# Designing a minibinder for a PTS sugar transporter IIB

A lone tyrosine, the only aromatic residue at the site, sits in a glycine-rich loop of the target, a IIB protein of a PTS sugar transporter from Bacillota. The loop leads into a helix, and a second loop lies nearby. The binder is a helical miniprotein of 75 residues.

Target sequence: MKDKVHVLFVCGYGVGSSAISESIVKKALVAEGINAEVKHTAVGEMPSMKDWTDIIAISTKLAEGVTFQPEEHVIKVVNIMDGKGIAASISKIVDEYFPDARVK

Starting binder: SRLSLRELLRLFEGLKRIAEERQRRSGNPEYEMLREMLQYVIRKIRRSIDEDDDEEYDEYEELYEMFKNNLRRMQ

Predicted complex (target, then binder):
């Protein structure tokens, strides 16, 4: 079982705003006790990150232009500054699909 | 020597004005996203002031540095 989840964060037109949201979410995941690696990317670069990614966190605006496969774990984010809410959504996926990524 | 919440608010308002000016000059939509994020933090700081609650102060300082550095890199 995988003991570290890879979270890809997609929330803007470029890397600037995604990097800020990544930092916020990363801290919230540590507080939730989830062992995760978080990266950010622009929506156009998502296909190149597919093999690395376990969970996609994407803004609802950008998600409208993307088709996701049923097996993909996708969190659609309304407020990219809400690290606690995003981490709570990730925690539900971790508990169901990646339970070994939970830190004691 | 630590800034007050009101001083932090003024600093964030300054960053928002920079993002607005750059959006007007460049048309780069990343500045519009940064402006929206800055406005969200400004509203939170105003609420913290109104409620006399400084629990999130360290988070605001950290966010300020991240936004400032991001705007510097984008020049």
């Amino acid at each position: 079982m995988k003991d570290k989840v890879h979270v890809l964060f997609v929330c803007g037109y470029g890397v600037g705003s995604s990097a800020i949201s990544e930092s916020i979410v990363k801290k919230a995941l540590v507080a939730e006790g989830i062992n995760a690696e978080v990266k950010h990317t622009a929506v156009g670069e998502m296909p190149s990150m597919k093999d690395w990614t376990d969970i996609i966190a994407i803004s609802t605006k950008l998600a409208e232009g993307v088709t996701f496969q049923p097996e993909e774990h996708v969190i659609k984010v309304v407020n990219i500054m809400d690290g606690k809410g995003i981490a709570a959504s990730i925690s539900k996926i971790v508990d169901e699909y990646f339970p070994d990524a939970r830190v004691k | 020597s630590r800034l007050s919440l009101r001083e932090l608010l003024r600093l964030f308002e300054g960053l928002k004005r920079i993002a607005e000016e750059r959006q007007r000059r460049s048309g780069n939509p990343e500045y519009e996203m940064l402006r929206e994020m800055l406005q969200y933090v400004i509203r939170k700081i105003r609420r913290s002031i109104d409620e006399d609650d400084d629990e999130e102060y360290d988070e605001y300082e950290e966010l300020y540095e991240m936004f400032k550095n991001n705007l510097r890199r984008m020049q």

The structures are predictions, and every effect on binding is a computed judgment of the interface, not a measurement.

At the start, binder helix 2 meets the target's Y13, G14, S17 and I20, along with N79, I80 and M81 in the second loop. Binder helix 3 follows the target helix from G16 to K27. Each variant is made from the current lead, the best design so far, and compared with it. Mutations always refer to the binder.

## The target helix and the loop before it

What does E62W/M66L, a pair of mutations in helix 3, do to the starting design? The modelled interface improves greatly, and this variant becomes the current lead. Binder E62 formed a salt bridge with target K27, whereas W62 lies against S23, I24 and K27, and binder E59 now supplies a salt bridge to that lysine. L66 touches target I20 and S23, as the methionine did. The broad indole ring plausibly covers more nonpolar surface, but this variant cannot divide the credit between the two mutations.

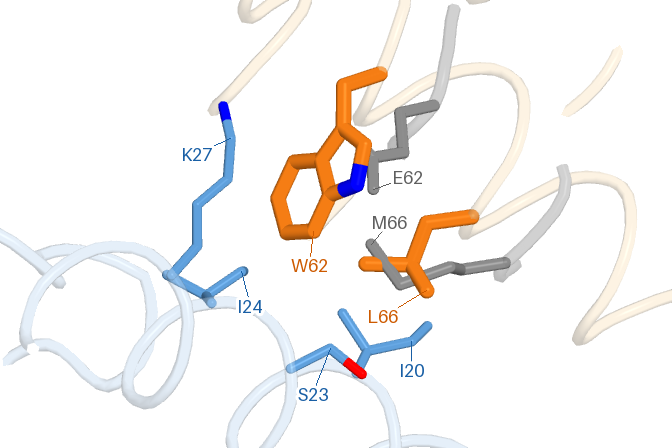
E62W and M66L beside target I20, S23, I24 and K27, with old side chains in gray, new ones in orange and target residues in blue. In every panel, a dashed line is a polar contact in that particular model; a bond that most other predictions lack is treated as absent in the text.

How does M33Q, in helix 2, fare? Predicted affinity falls, and the methionine stays. Binder M33 rests against target Y13 and S17, while the glutamine keeps only Y13. The lost contact with the serine may account for the drop.

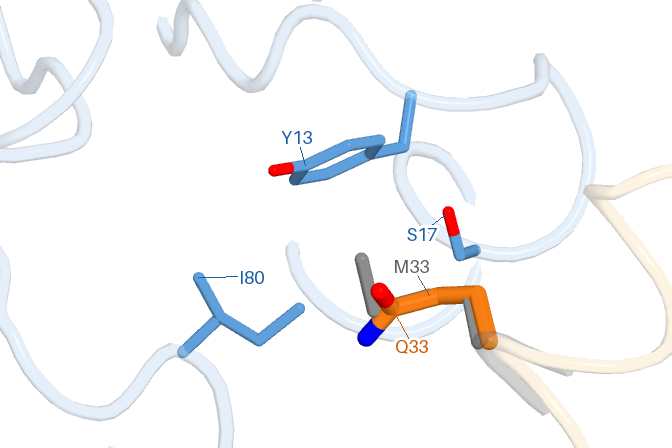
M33Q with target Y13, S17 and I80.

What follows from N70V, in helix 3? The calculation favors it, and it is carried forward. Binder N70 hydrogen-bonded to the backbone of target G16 and touched G16 and I20. Valine gives up the bond but keeps both contacts, and binder E30 now also rests against G16. A compact nonpolar group next to an isoleucine seems to be worth more here than the amide's hydrogen bond.

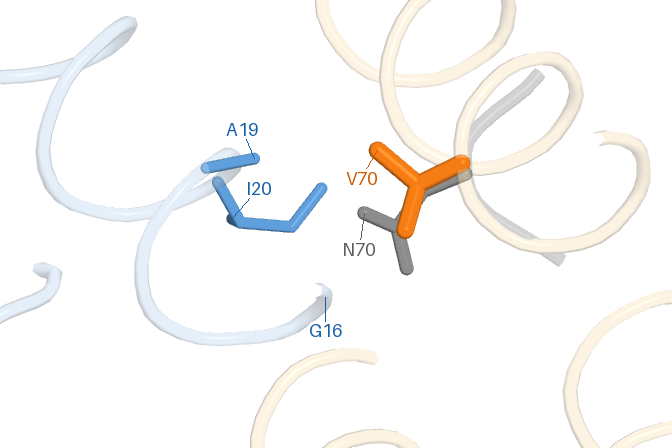
N70V with target G16, A19 and I20.

What is the effect of L66F/M74H, both in helix 3? The variant scores far below the current lead and is dropped. Binder L66 sat against target I20 and S23, and M74 only grazed G16. With both replaced, the binder cannot be placed reliably, so there are no new contacts to read. A rigid ring at 66 might crowd the target helix, but the histidine could also contribute.

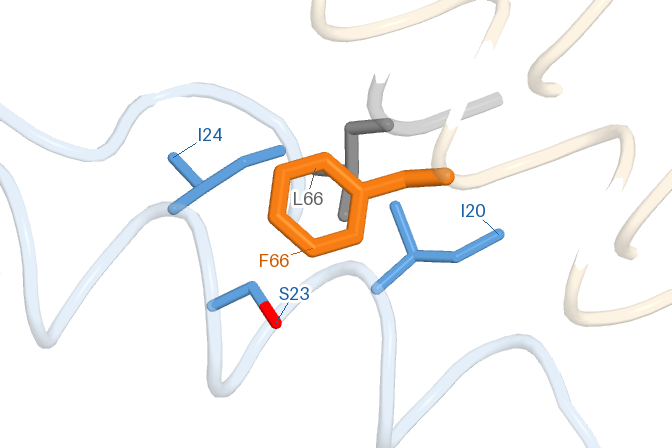
L66F with target I20, S23 and I24.

## The backbone from G14 to S17

How does E30N, in helix 2, compare? Predicted affinity is essentially unchanged, and E30 is retained. The binder's glutamate hydrogen-bonds to the backbone of target G14, G16 and S17 and to the S17 side chain, and it lies against both glycines. Asparagine keeps only the bond and contact with G14. The contacts do not explain why so much can be lost at no apparent cost.

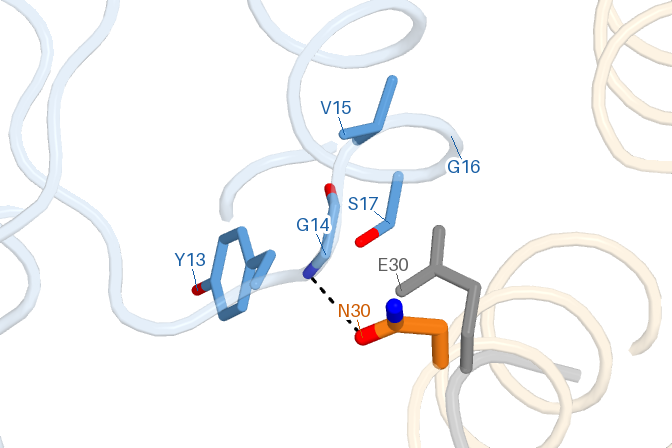
E30N with target Y13, G14, V15, G16 and S17.

And what of E30R, which reverses the charge? It scores about level with the current lead, which stays in place. Arginine makes none of the glutamate's hydrogen bonds and only brushes target G14 and S17, while binder M74 settles against G16. That new contact may compensate, or the glutamate's bonds may be worth little overall.

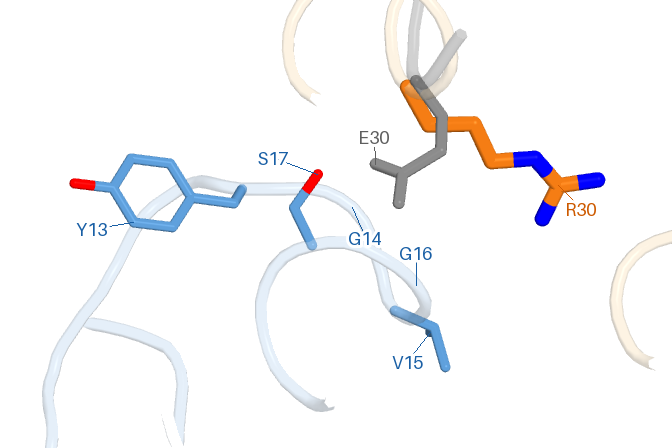
E30R with target Y13, G14, V15, G16 and S17.

What happens with E30D, which keeps the charge on a shorter side chain? The modelled interface improves, and D30 joins the current lead. Aspartate hydrogen-bonds to the backbone of target G14, V15, G16 and S17, with V15 a new partner, and keeps the bond to the S17 side chain. It still touches G14, while binder M74 takes up contact with G16.

Backbone NH groups at the start of a helix make a natural cradle for an anion. The shorter, less flexible aspartate probably seats its carboxylate there better than glutamate does, which would also fit glutamate having no clear advantage over asparagine or arginine.

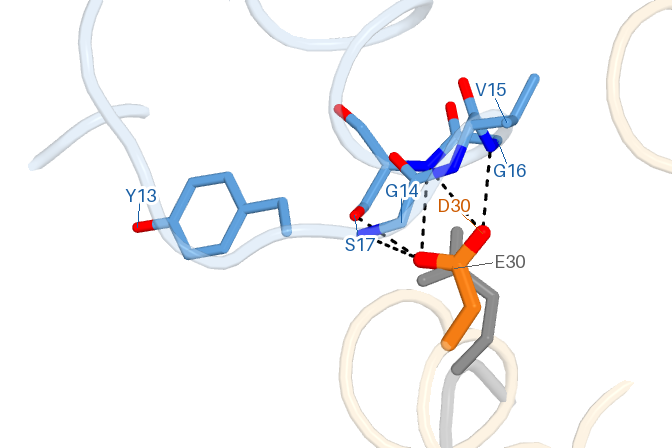
E30D with target Y13, G14, V15, G16 and S17.

## Around I20 and S17

What does L66M, a return to the starting residue, do on its own? The calculation disfavors it, so leucine remains. Binder L66 touches target I20 and S23, but in this background methionine reaches only S23, and binder M74 loses its contact with G16. The branched leucine appears to fit against I20 better. This suggests that M66L contributed to the gain from E62W/M66L.

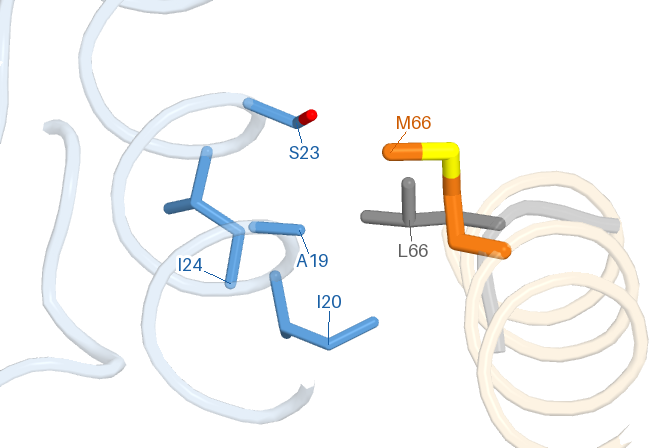
L66M with target A19, I20, S23 and I24.

How does the calculation treat L34I, in helix 2? It finds little difference, and the mutation is not adopted. Binder L34 touches target S17, and isoleucine extends the contact to G16 and I20. Touching more residues does not necessarily raise predicted affinity.

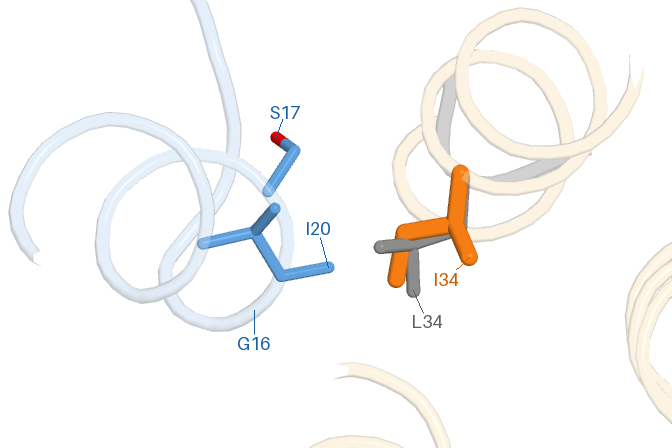
L34I with target G16, S17 and I20.

What comes of D30E/M33E, which puts two glutamates in helix 2? The modelled interface deteriorates, and neither mutation is kept. Binder E30 still touches target G14 and bonds to the backbone of G16 and S17, but it lacks the aspartate's bonds to G14, V15 and the S17 side chain. Binder E33 stays against Y13 and replaces the methionine's packing against S17 with a hydrogen bond. Binder M74 also leaves G16. Since aspartate has already scored above glutamate at 30, that reversal could be enough, and the effect of M33E remains unknown.

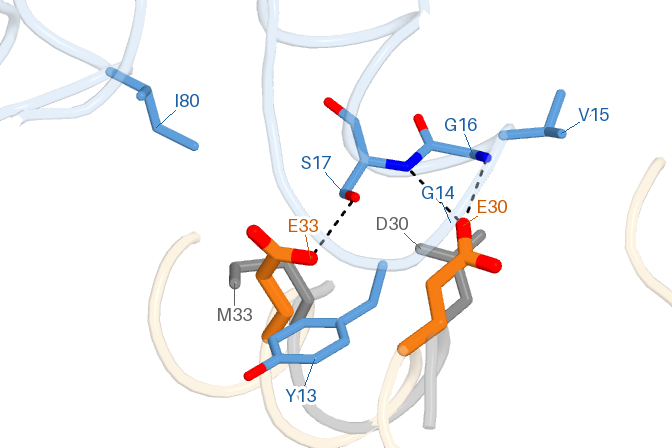
D30E and M33E with target Y13, G14, V15, G16, S17 and I80.

## The S23–K27 surface and the glycine-rich loop

What does W62H, which puts a smaller ring in helix 3, do? Predicted affinity falls sharply, and the tryptophan stays. Binder W62 spans target S23, I24 and K27, whereas histidine touches only K27. Being aromatic is apparently not enough, and the side chain probably needs the size and nonpolar surface to cover I24 as well.

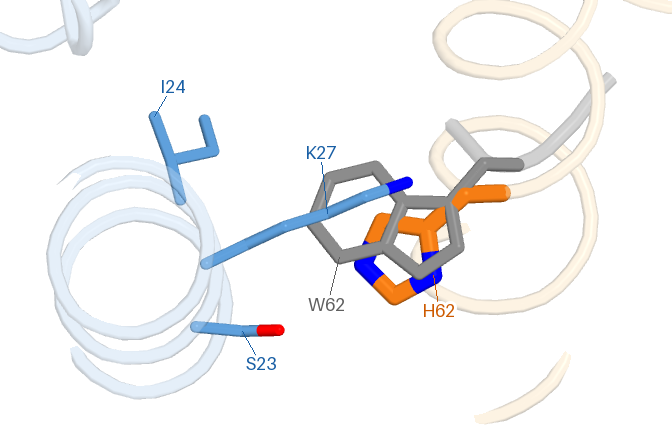
W62H with target S23, I24 and K27.

How does D30L, with a nonpolar side chain of similar shape, compare? It scores far below the current lead and is set aside. Leucine keeps the contact with target G14 but can make none of the aspartate's hydrogen bonds, and binder M74 loses G16. A hydrocarbon here probably shields backbone NH groups from water without giving them a partner. The long, flexible arginine tried earlier only skimmed the loop and may have escaped that cost.

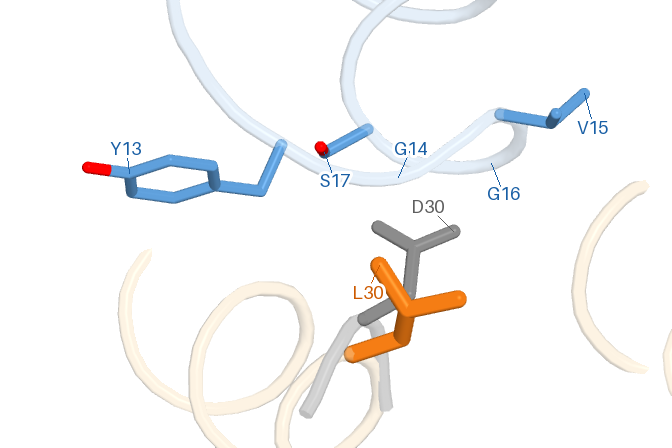
D30L with target Y13, G14, V15, G16 and S17.

What is the result of W62T? The calculation strongly disfavors it, and the current lead is unchanged. Where the binder's tryptophan covered target S23, I24 and K27, threonine makes only glancing contact with K27. Elsewhere, binder M37 gains contact with target I80, and binder D30 loses its bond to the V15 backbone. As with histidine, leaving S23 and I24 uncovered is the likely main cost.

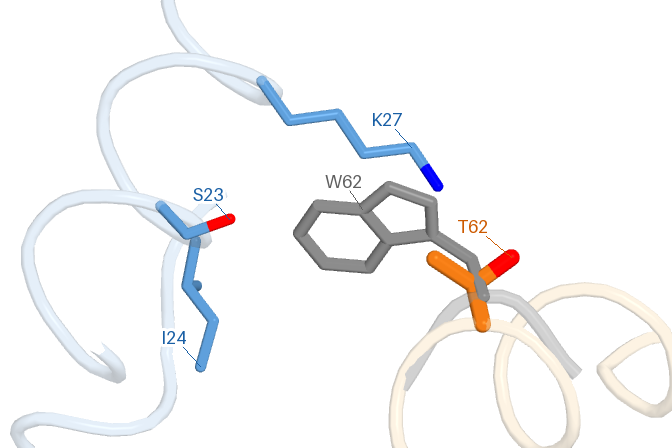
W62T with target S23, I24 and K27.

## Helix 2 along Y13 and S17

How does M33Q fare now that the binder carries D30 and V70? The modelled interface is about as good as before, and M33 is retained. This time glutamine touches both target Y13 and S17, just as methionine does. In the earlier background it lost S17 and predicted affinity fell, so keeping that contact may matter more than which of these side chains provides it.

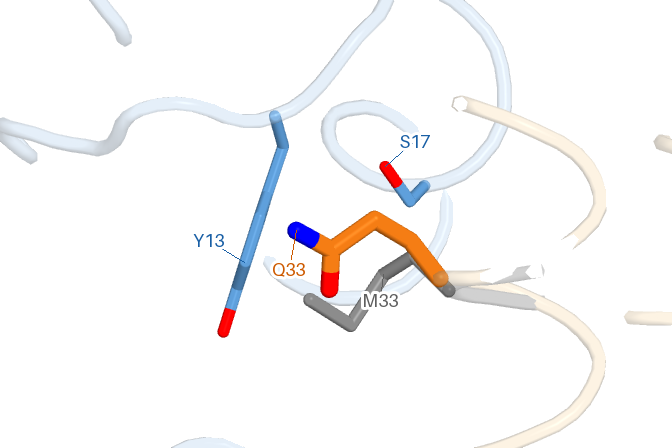
M33Q with target Y13 and S17.

What difference does L34V make? Hardly any in predicted affinity, so leucine stays. The binder's valine keeps the contact with target S17 and adds one with I20. Taken with L34I, this suggests that position 34 accepts any of these branched nonpolar side chains without a clear preference.

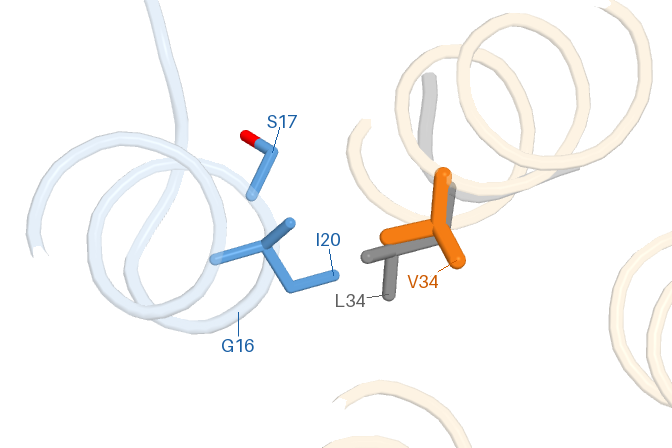
L34V with target G16, S17 and I20.

What happens with D30I? The modelled interface deteriorates badly, and aspartate is kept. Isoleucine rests against target G14 and S17, but all the hydrogen bonds from this position disappear. Binder M37 picks up target I80, while binder M74 loses G16. As with leucine, nonpolar contact seems a poor substitute for a well-seated carboxylate.

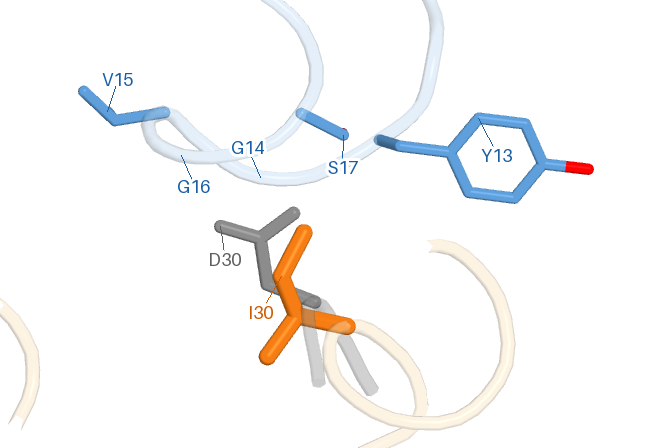
D30I with target Y13, G14, V15, G16 and S17.

## Contacts along the target helix

How does L11R/W62E, with mutations in helices 1 and 3, compare? Predicted affinity falls, and the variant is not carried forward. Binder position 11 has no consistent contact with the target as either leucine or arginine. E62 restores its original salt bridge with target K27, but the tryptophan's coverage of S23, I24 and K27 is gone, as is the salt bridge from binder E59.

Position 62 is the likelier cause, although an indirect effect of L11R cannot be excluded. The drop is smaller than with histidine or threonine, perhaps because glutamate can pair with the lysine.

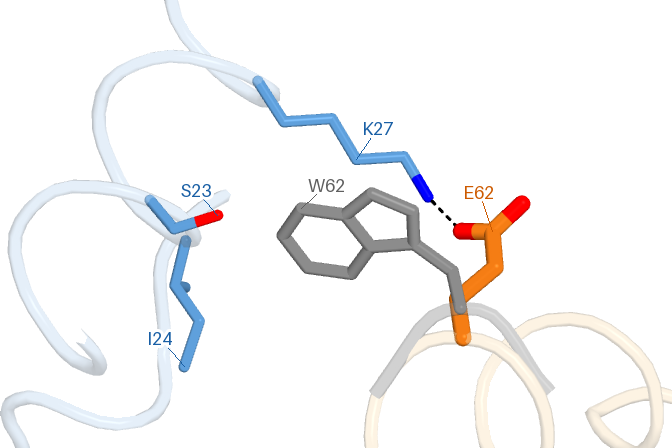
W62E with target S23, I24 and K27.

What does M33A/F67L do, shrinking a side chain in each of helices 2 and 3? It is heavily disfavored by the calculation, and both original residues stay. Binder A33 keeps target Y13 but loses S17, and binder L67 keeps I20 but loses the phenylalanine's contact with M81. The binder's D30 also loses its bond to the V15 backbone. New contacts from binder L34 to target I20 and from binder M37 to I80 do not make up for this. Thinner packing is a plausible cause, but neither mutation can be blamed alone.

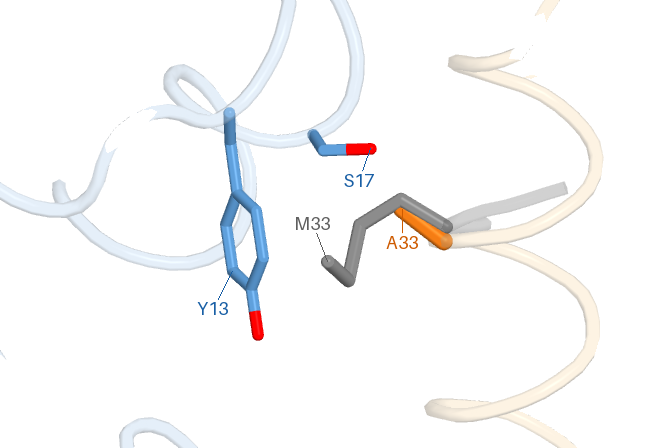
M33A with target Y13 and S17.

What is the effect of L66Y, in helix 3? The variant scores far below the current lead, so leucine is retained. Binder L66 fits against target I20 and S23, whereas with tyrosine the prediction settles on no reliable arrangement of the complex. This echoes L66F/M74H, now without a second mutation, and suggests that an aromatic ring is too bulky for this spot.

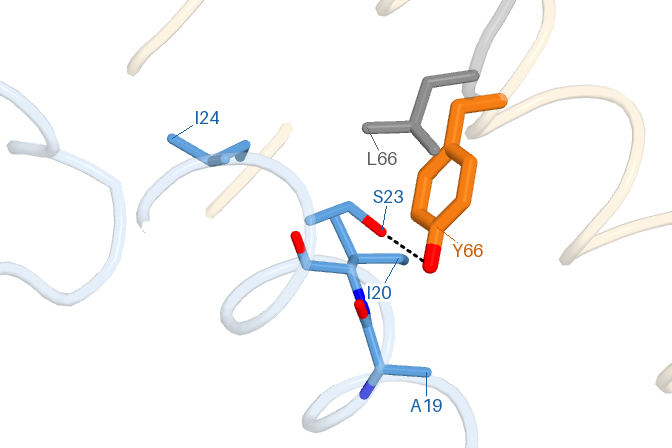
L66Y with target A19, I20, S23 and I24.

## What this target wants from a binder

The best design overall carries E30D/E62W/M66L/N70V. It scores far above the starting design, and its interface is predicted with confidence.

Final binder: SRLSLRELLRLFEGLKRIAEERQRRSGNPDYEMLREMLQYVIRKIRRSIDEDDDEEYDEYEWLYELFKNVLRRMQ

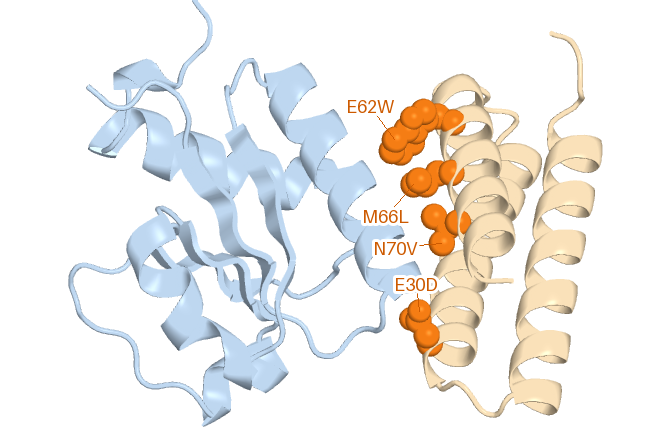
The whole final complex, with the target in pale blue, the binder in pale orange and the side chains that differ from the start as orange spheres.

At the target's G14–S17 backbone, the predictions favor a short carboxylate, supplied by binder D30. Glutamate does less well, asparagine and arginine are about level with glutamate, and leucine and isoleucine are strongly disfavored.

Along the target helix, they favor nonpolar side chains sized to each spot: a broad tryptophan at binder position 62 over target S23, I24 and K27, a leucine at 66 against I20 and S23, and a compact valine at 70 against G16 and I20. Small or polar residues at 62 are best avoided, as are aromatic rings at 66, where methionine also falls short.

Binder position 33 does best in the calculations when it lies against both target Y13 and S17, and shrinking it together with F67, which bridges target I20 and M81, is costly. Position 34 tolerates leucine, isoleucine or valine. The modelled interface also includes binder M37 against target S17, I20 and M81, Y40 at N79 and M81, E59 paired with K27, L63 against I24 and M74 against G16, though no variant tests any of these alone.